# Nanobody design review: an acylphosphatase from Anaeromyxobacter

Target, acylphosphatase from Anaeromyxobacter sp.: MAELARAHILVSGEVQGVSFRAAAVDEARRLGVRGWVRNVADGRVEAEAEGERAKVEALVRWCGRGPPAARVADVQVSWGAYGGDLGPFSVRH

Starting nanobody (VHH): EVQLVESGGGLVQTGDSLRLSCAASGSTSGIDSMAWFRQAPGKQRELVARVYNTPVTAYADFAKVRFTISRDTAKQTVYLQMSSLRPEDTAVYYCAVDLGLGTYWGQGTQVTVSS

Here is the predicted structure of the unmutated complex.
């Protein structure tokens, strides 16, 4: 059986106002990863993602690059237990 | 071919700190991540922390407060700074590197934390 995982992701840099959230939704849905992404008031982008470990890891790697307009300075990831309680990957406000 | 040499393990007391090191040598071009895993007796090997060749750093929940992973790119060396050690941190700690198609593992370094 595929290992299931959950990640909390914080992205720092020039990452708001560059279509980061829309691109993350596209990438997560392509990967089959569930969860959400949002802008945080301090200028970071925050996401919660769960699914097959390999697919969540692919999303994490993508966050290190971001969309073309982004300049990602740092991505902090915390791996936790799979909850099974996240919906289809979408923007959270 | 990549060779990994871990060091820095040992016997310490609860509350102590240790710094683990892992030096990669050989054909190290193409390493896309370096990581620490641990395995306690009778348990499965588990991720502690990973650094990627982009600015991504990942931790297991149990490690994110007390442990810090870092990388010296010039030396192709990854470190794990462990603080506030507890008996449940007792395990063999393994260095791992990912080269796309495969993962190379070190032989492990024992960390033992006594009461």
């Amino acid at each position: 059986m595929a290992e299931l995982a959950r990640a909390h992701i914080l992205v720092s840099g020039e990452v708001q106002g560059v279509s980061f959230r829309a691109a993350a939704v596209d990438e997560a849905r392509r990967l089959g990863v569930r969860g959400w992404v949002r802008n945080v008031a301090d200028g970071r982008v925050e996401a919660e993602a769960e699914g097959e470990r390999a697919k969540v890891e692919a999303l994490v790697r993508w966050c290190g690059r971001g969309p073309p307009a982004a300049r990602v300075a740092d991505v902090q990831v915390s791996w936790g237990a799979y909850g099974g309680d996240l919906g289809p990957f979408s923007v959270r406000h | 071919e990549v060779q990994l040499v871990e060091s820095g393990g040992g016997l310490v007391q609860t509350g102590d700190s240790l710094r683990l090191s892992c030096a990669a040598s050989g054909s190290t071009s193409g390493i896309d991540s370096m990581a620490w895993f641990r395995q306690a007796p009778g348990k499965q090997r588990e991720l502690v922390a990973r650094v990627y060749n982009t600015p991504v750093t990942a931790y297991a929940d149990f490690a994110k407060v007390r442990f810090t992973i870092s990388r010296d790119t010039a030396k192709q060396t990854v470190y794990l700074q462990m603080s506030s050690l507890r008996p449940e941190d007792t395990a063999v700690y393994y260095c791992a590197v990912d080269l796309g198609l495969g993962t190379y593992w070190g032989q492990g370094t024992q960390v033992t934390v006594s009461s």

The site combined a target helix, carrying Glu57, Val60, Arg61 and Gly64, with a strand running from Val72 to Trp79. The nanobody's CDR2 lay along that strand and paired with it through backbone hydrogen bonds, as neighbouring strands do in a β-sheet. Binder Asp32, Arg50 and Tyr52 met the charged residues of the helix.

All structures and binding outcomes here were computed by a model, not measured. Residues are numbered sequentially along each chain, without an antibody numbering scheme. Each round made changes to the incumbent, the best nanobody so far.

## Round 1: R50M and P55G

In CDR2, Arg50 formed a salt bridge with target Glu57, while Pro55 rested against target Val72 and Ala73 and made a backbone hydrogen bond to Val75. The changes were predicted to destabilize the complex severely and were dropped. The model could not place the variant reliably. Methionine cannot form a salt bridge and glycine loosens a backbone that proline restrains, so either may have contributed.

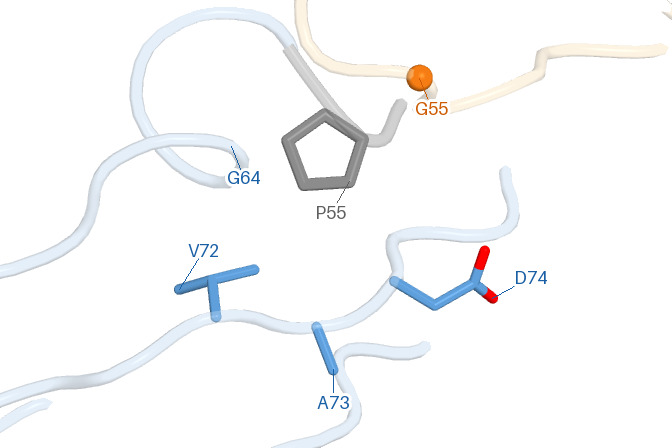
P55G beside target Gly64, Val72, Ala73 and Asp74, with the old side chain gray, the new residue orange and the target's residues blue. These views use one predicted model apiece and draw its polar contacts as dashes; the text goes by what most predictions agree on, which may be fewer bonds.

## Round 2: R50A and Y59F

Binder Arg50, the partner of target Glu57, was shortened to alanine. Tyr59 in CDR2, whose backbone paired with target Val77 and Trp79, lost its hydroxyl. This variant came out far behind in the prediction, and the incumbent stayed. No dependable structure emerged. Phenylalanine can make the same backbone bonds, which casts suspicion on the lost charge, but a role for the hydroxyl was not excluded.

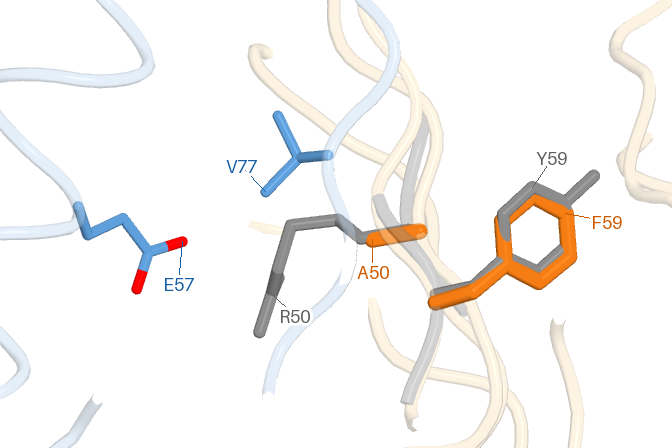
R50A and Y59F with target Glu57 and Val77.

## Round 3: Y52S and P55S

Serine replaced both Pro55, at the start of the binder's strand pairing, and Tyr52, a CDR2 residue that hydrogen-bonded to target Glu57 and lay against Glu57, Val60 and Arg61. By the model, the result was much less likely to bind, and it was set aside. Its contacts were uncertain, but serine is probably too short to cover the helix as the ring did.

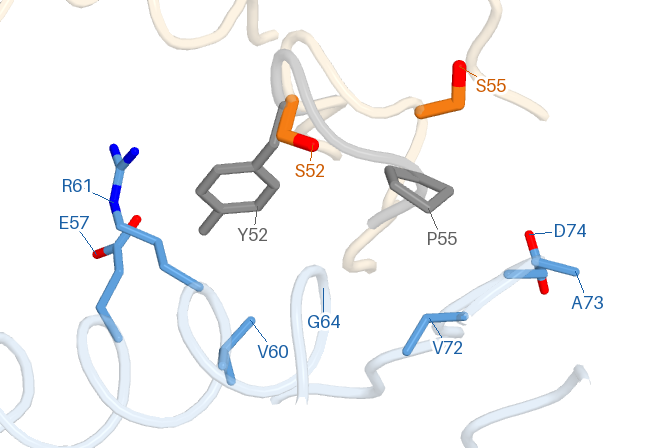
Y52S and P55S with target Glu57, Val60, Arg61, Val72 and Ala73.

## Round 4: D32K and T57P

Asp32 in CDR1 made a salt bridge with target Arg61, and Thr57 in CDR2 shared backbone hydrogen bonds with target Val75 and Val77. The predicted effect was strongly negative, so neither change was kept. The model found no convincing arrangement. Lysine could repel target Arg61, while proline lacks the amide hydrogen that a paired strand donates.

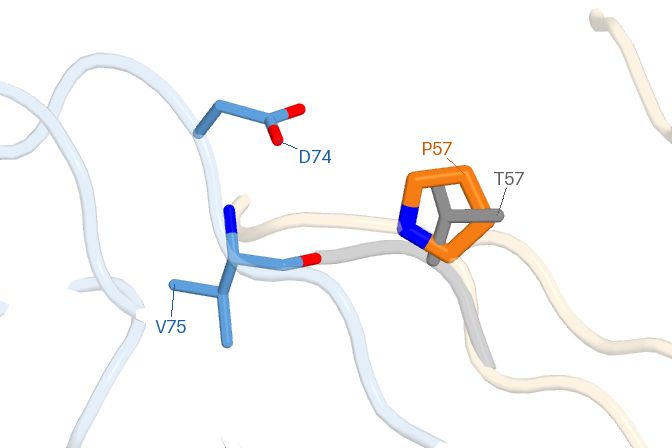
T57P with target Asp74 and Val75.

## Round 5: Y52F and T57L

Binder Tyr52, hydrogen-bonded to target Glu57, kept its ring but lost its hydroxyl. Binder Thr57, paired with target Val75 and Val77, became leucine. The variant was a far poorer predicted binder and was discarded. With no trustworthy structure, two explanations remained plausible: the hydroxyl mattered, or leucine suited the strand less well than β-branched threonine.

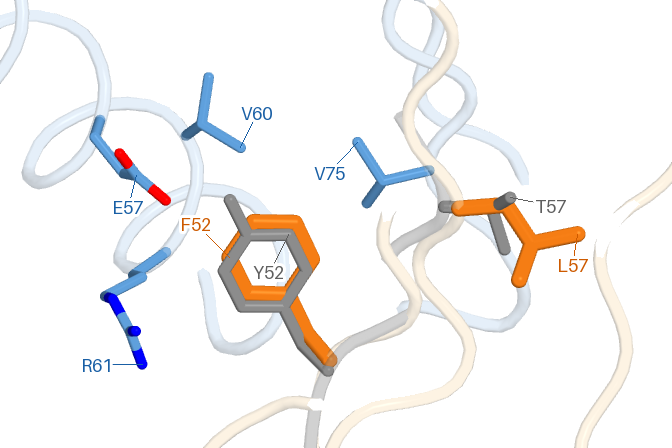
Y52F and T57L with target Glu57, Val60, Arg61 and Val75.

## Round 6: Y52D and P55W

Aspartate replaced binder Tyr52 against the target helix, and tryptophan replaced Pro55 beside target Val72 and Ala73. The prediction put this pair far behind the incumbent, which was retained. How the variant would sit was unresolved. A carboxylate near target Glu57 may have been repelled, and the indole may have been too large for the space proline occupied.

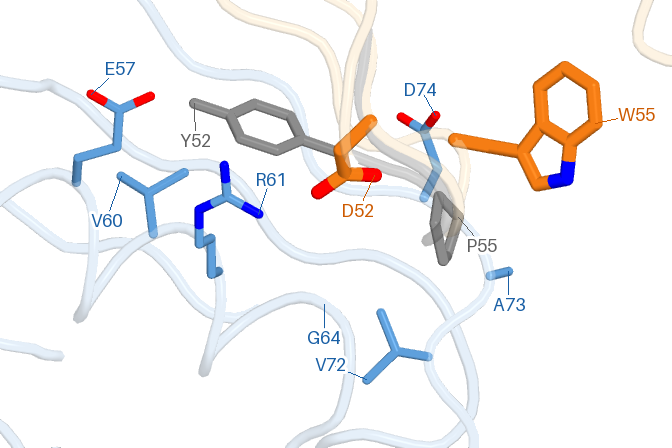
Y52D and P55W with target Glu57, Arg61, Val72 and Ala73.

## Round 7: Y52S and P55R

Binder Tyr52, which covered target Glu57, Val60 and Arg61, again became serine, this time with arginine replacing Pro55 next to target Val72 and Ala73. Substantial destabilization of the complex was predicted, and the pair was rejected. No clear binding geometry appeared. Y52S had now fared badly with two different partners, although both variants also removed the proline, leaving the cause ambiguous.

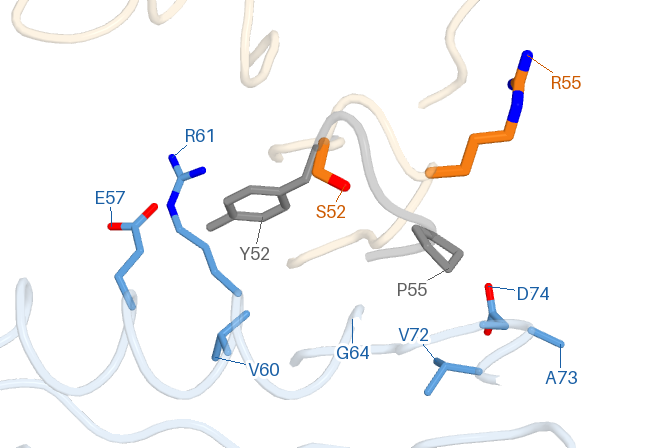
Y52S and P55R with target Glu57, Arg61, Val72 and Asp74.

## Round 8: P55L and A58W

Two compact CDR2 residues grew: Pro55, which touched target Val72 and Ala73, and Ala58, which touched target Val77. The model judged binding much less likely, and the incumbent stood. The new contacts could not be established. Paired backbones hold two proteins close together, so extra hydrophobic bulk may have had nowhere to go.

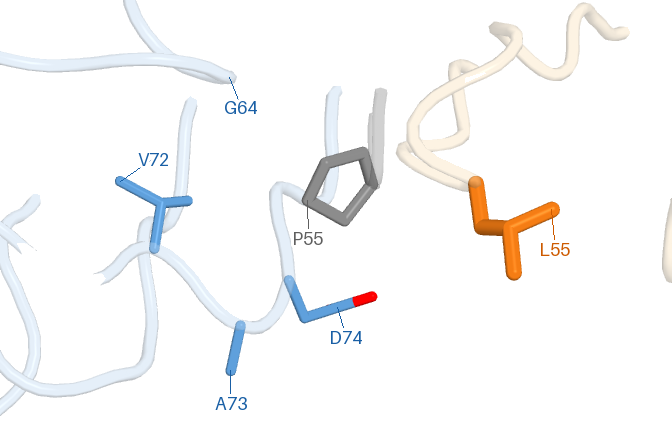
P55L with target Gly64, Val72, Ala73 and Asp74.

## Round 9: Y52N and Y59H

Smaller polar residues replaced two binder tyrosines, Tyr52 on the target helix and Tyr59 alongside target Val77 and Trp79. This gave a much poorer predicted binder, which was not carried forward. Its placement was unreliable. Asparagine can form hydrogen bonds but probably lacked tyrosine's reach and flat surface, and histidine's share of the loss was unknown.

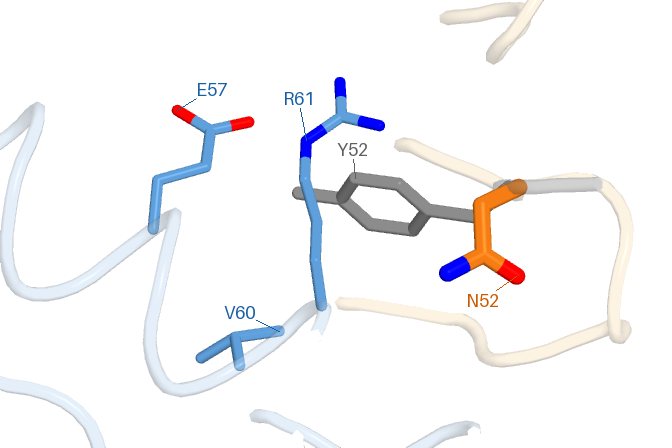
Y52N with target Glu57, Val60 and Arg61.

## Round 10: D32Y and Y59I

Binder Asp32, the charge partner of target Arg61, became tyrosine, while Tyr59, backbone-bonded to target Val77 and Trp79, became isoleucine. Together they had a large negative predicted effect, and both were dropped. The model did not settle on a complex. Losing the salt bridge was one plausible cause, and losing the aromatic ring at binder position 59 was another.

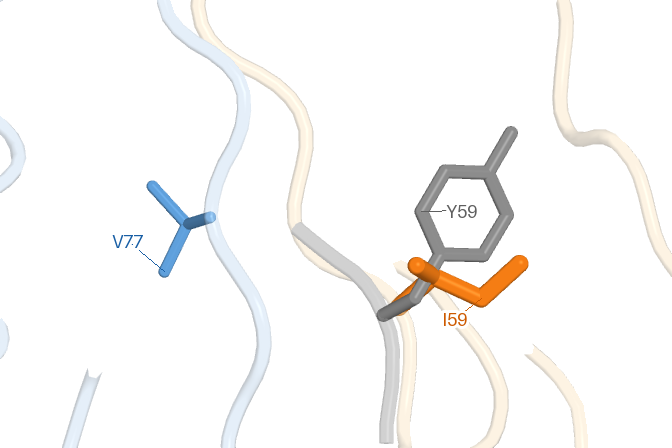
Y59I with target Val77.

## Round 11: T54S and A58V

In CDR2, Thr54 lay against target Gly64 and lost a methyl group, while Ala58 lay against target Val77 and gained two. The variant fell far behind in the prediction, leaving the incumbent in place. It yielded no reliable contacts. Threonine may have filled the hollow left by the target glycine, or valine may have crowded the strand. Either would suggest a close fit.

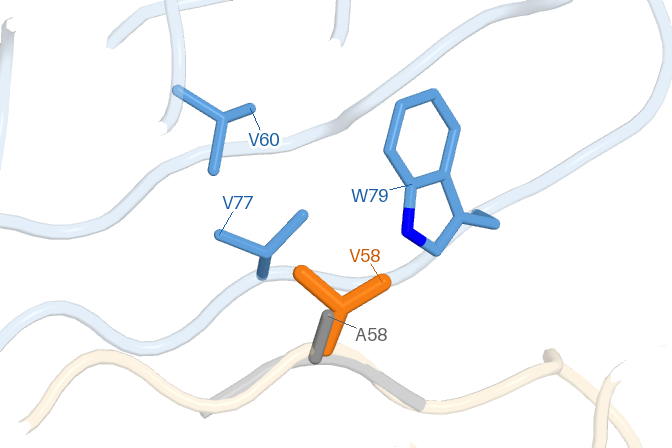
A58V with target Val60, Val77 and Trp79.

## Round 12: T57K and D98G

Binder Thr57 paired through its backbone with target Val75 and Val77, and Asp98 in CDR3 only grazed target Arg61. The changes were predicted to stabilize the complex greatly, and the variant became the incumbent.

Lys57 kept both backbone pairings, while Gly98 had no consistent contact with the target. Elsewhere, binder Arg50 lost its salt bridge to target Glu57, and Tyr52 no longer rested on target Val60. Lysine presumably fitted because it retains the amide hydrogen needed for pairing, though so did the leucine in round 5. The contacts did not explain the gain, and neither change was tested alone.

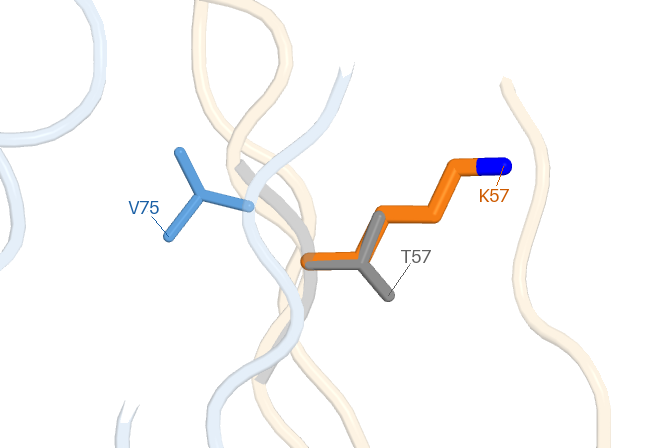
T57K with target Val75.

## Round 13: D32L and Y59D

Binder Asp32 still formed its salt bridge with target Arg61, and Tyr59 still paired with target Val77 and Trp79. Replacing them made binding far less likely by the model, so the incumbent was unchanged. The variant had no well-defined position on the target. Leucine cannot pair with a charge, and aspartate, a poor strand former, may have been unwelcome near nonpolar target Val77.

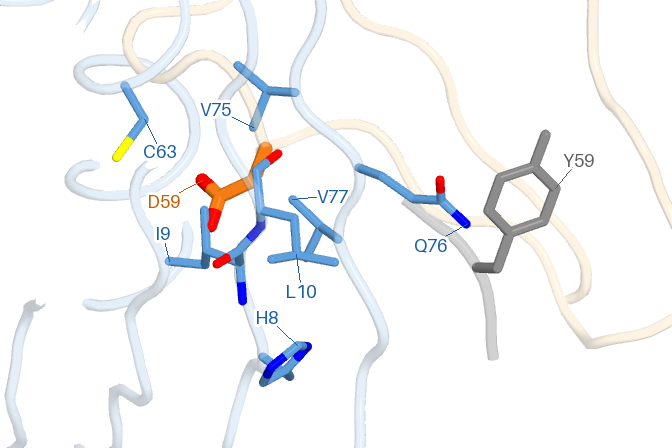
Y59D with target Val75, Gln76 and Val77 among the surrounding residues.

## Round 14: D32P and P55L

Proline replaced binder Asp32 opposite target Arg61, and leucine replaced Pro55 against target Val72 and Ala73. The predicted effect was sharply negative, and the pair was abandoned. No credible complex was obtained. Besides removing a salt bridge, adding a proline to one loop and taking one from another could have reshaped both.

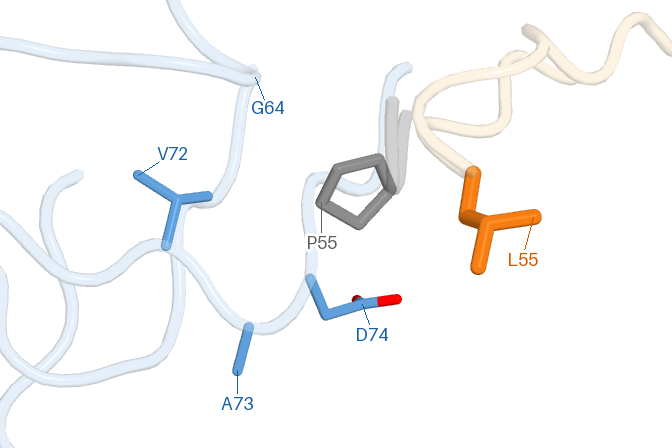
P55L with target Gly64, Val72, Ala73 and Asp74.

## Round 15: R50Y and Y52G

Binder Arg50 now only brushed target Glu57, whereas Tyr52 hydrogen-bonded to it and lay against both Glu57 and Arg61. The variant trailed the incumbent by a wide margin in the prediction and was not kept. Its orientation remained uncertain. A tyrosine at position 50 apparently could not stand in for the one removed from position 52.

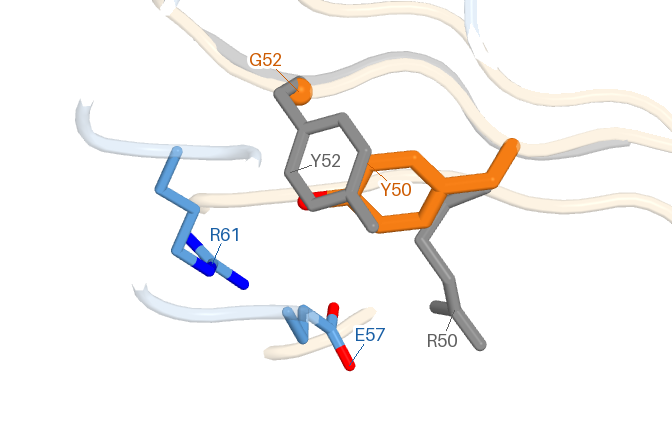
R50Y and Y52G with target Glu57 and Arg61.

## Round 16: A58H and Y59W

Larger side chains went in at binder Ala58, which touched target Val77, and Tyr59, which paired with target Val77 and Trp79. The model predicted a heavily destabilized complex, and the incumbent held. There was no dependable structure to inspect. Histidine joined tryptophan and valine as replacements consistent with crowding at position 58, although each had come with a second change.

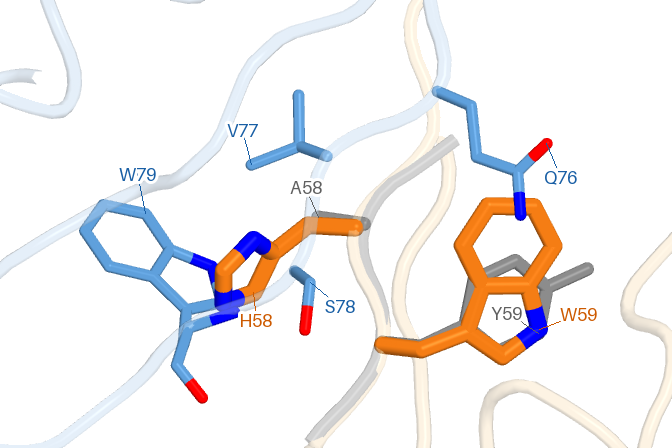
A58H and Y59W with target Gln76, Val77, Ser78 and Trp79.

## Round 17: P55G and V56I

Binder Pro55, against target Val72 and Ala73, became glycine, and its CDR2 neighbour Val56, against target Val75, became isoleucine. The outcome was a far poorer predicted binder, which was set aside. The model was unsure where it belonged. Added flexibility may have frayed the pairing, or isoleucine's extra carbon may have fitted badly.

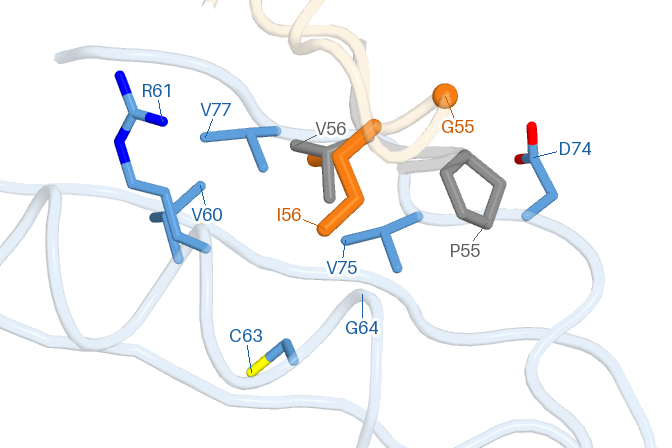
P55G and V56I with target Val60, Gly64, Asp74 and Val75.

## Round 18: G30S and G98D

Neither Gly30 in CDR1 nor Gly98 in CDR3 had a persistent contact with the target, and G98D restored the starting residue. This variant came out ahead in the prediction and became the incumbent.

Ser30 made no lasting contact either, Asp98 again grazed target Arg61, and binder Asp61 lost a hydrogen bond to target Ser78. These contacts did not account for the improvement. Replacing glycines may have steadied the loops, or aspartate may have added a weak attraction to the arginine.

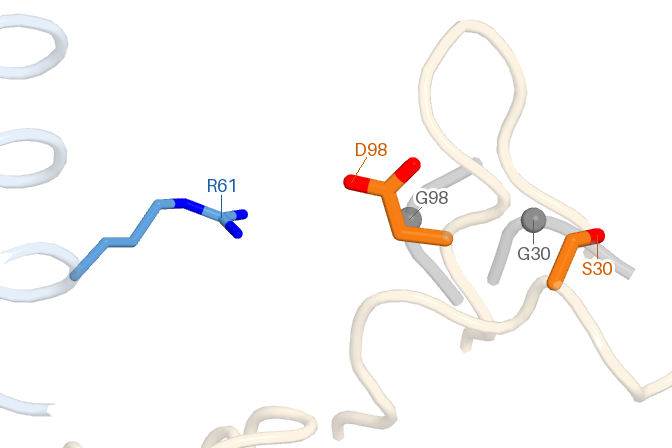
G30S and G98D with target Arg61.

## The resulting design and what the target favored

Best design, from round 18: EVQLVESGGGLVQTGDSLRLSCAASGSTSSIDSMAWFRQAPGKQRELVARVYNTPVKAYADFAKVRFTISRDTAKQTVYLQMSSLRPEDTAVYYCAVDLGLGTYWGQGTQVTVSS

It differed from the start only by G30S and T57K and was a far better predicted binder, although confidence in its modelled interface was moderate. Gly98 was therefore not needed for a large predicted gain. Both improved designs carried Lys57, which makes it a plausible contributor, but no variant isolated it.

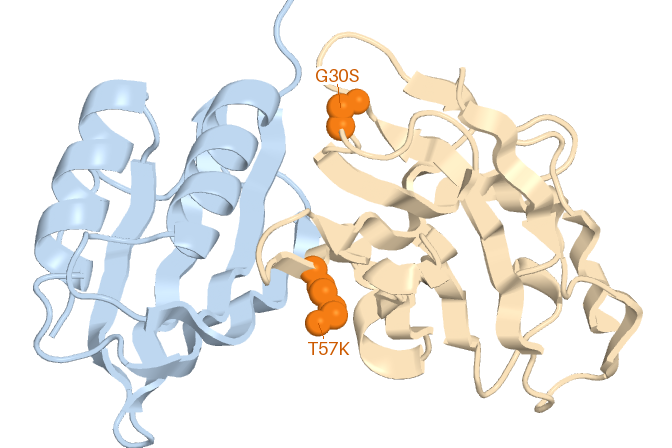
The final complex, with the target pale blue, the binder pale orange and the G30S and T57K side chains as orange spheres.

The predictions favored a binder that pairs with the target's strand. Binder positions 55, 57 and 59, with framework Asp61, supplied backbone hydrogen bonds to target Val75, Val77 and Trp79. Compact side chains completed the fit: Thr54 against target Gly64, Pro55 against Val72 to Asp74, Val56 against Val75, and Ala58 against Val77. The best design had lysine at position 57 and tyrosine at 59.

On the helix, the predictions favored an acidic residue at binder position 32 for target Arg61, and a tyrosine at 52 to hydrogen-bond with target Glu57 while resting on Arg61. The salt bridge from binder Arg50 appeared dispensable, yet every variant replacing that arginine fell far behind.

The predictions argued against removing Asp32, Tyr52, Pro55 or Tyr59, enlarging Ala58, or putting proline at position 57. Because all changes came in pairs, these cautions rest on combinations, and some individual changes may be tolerated.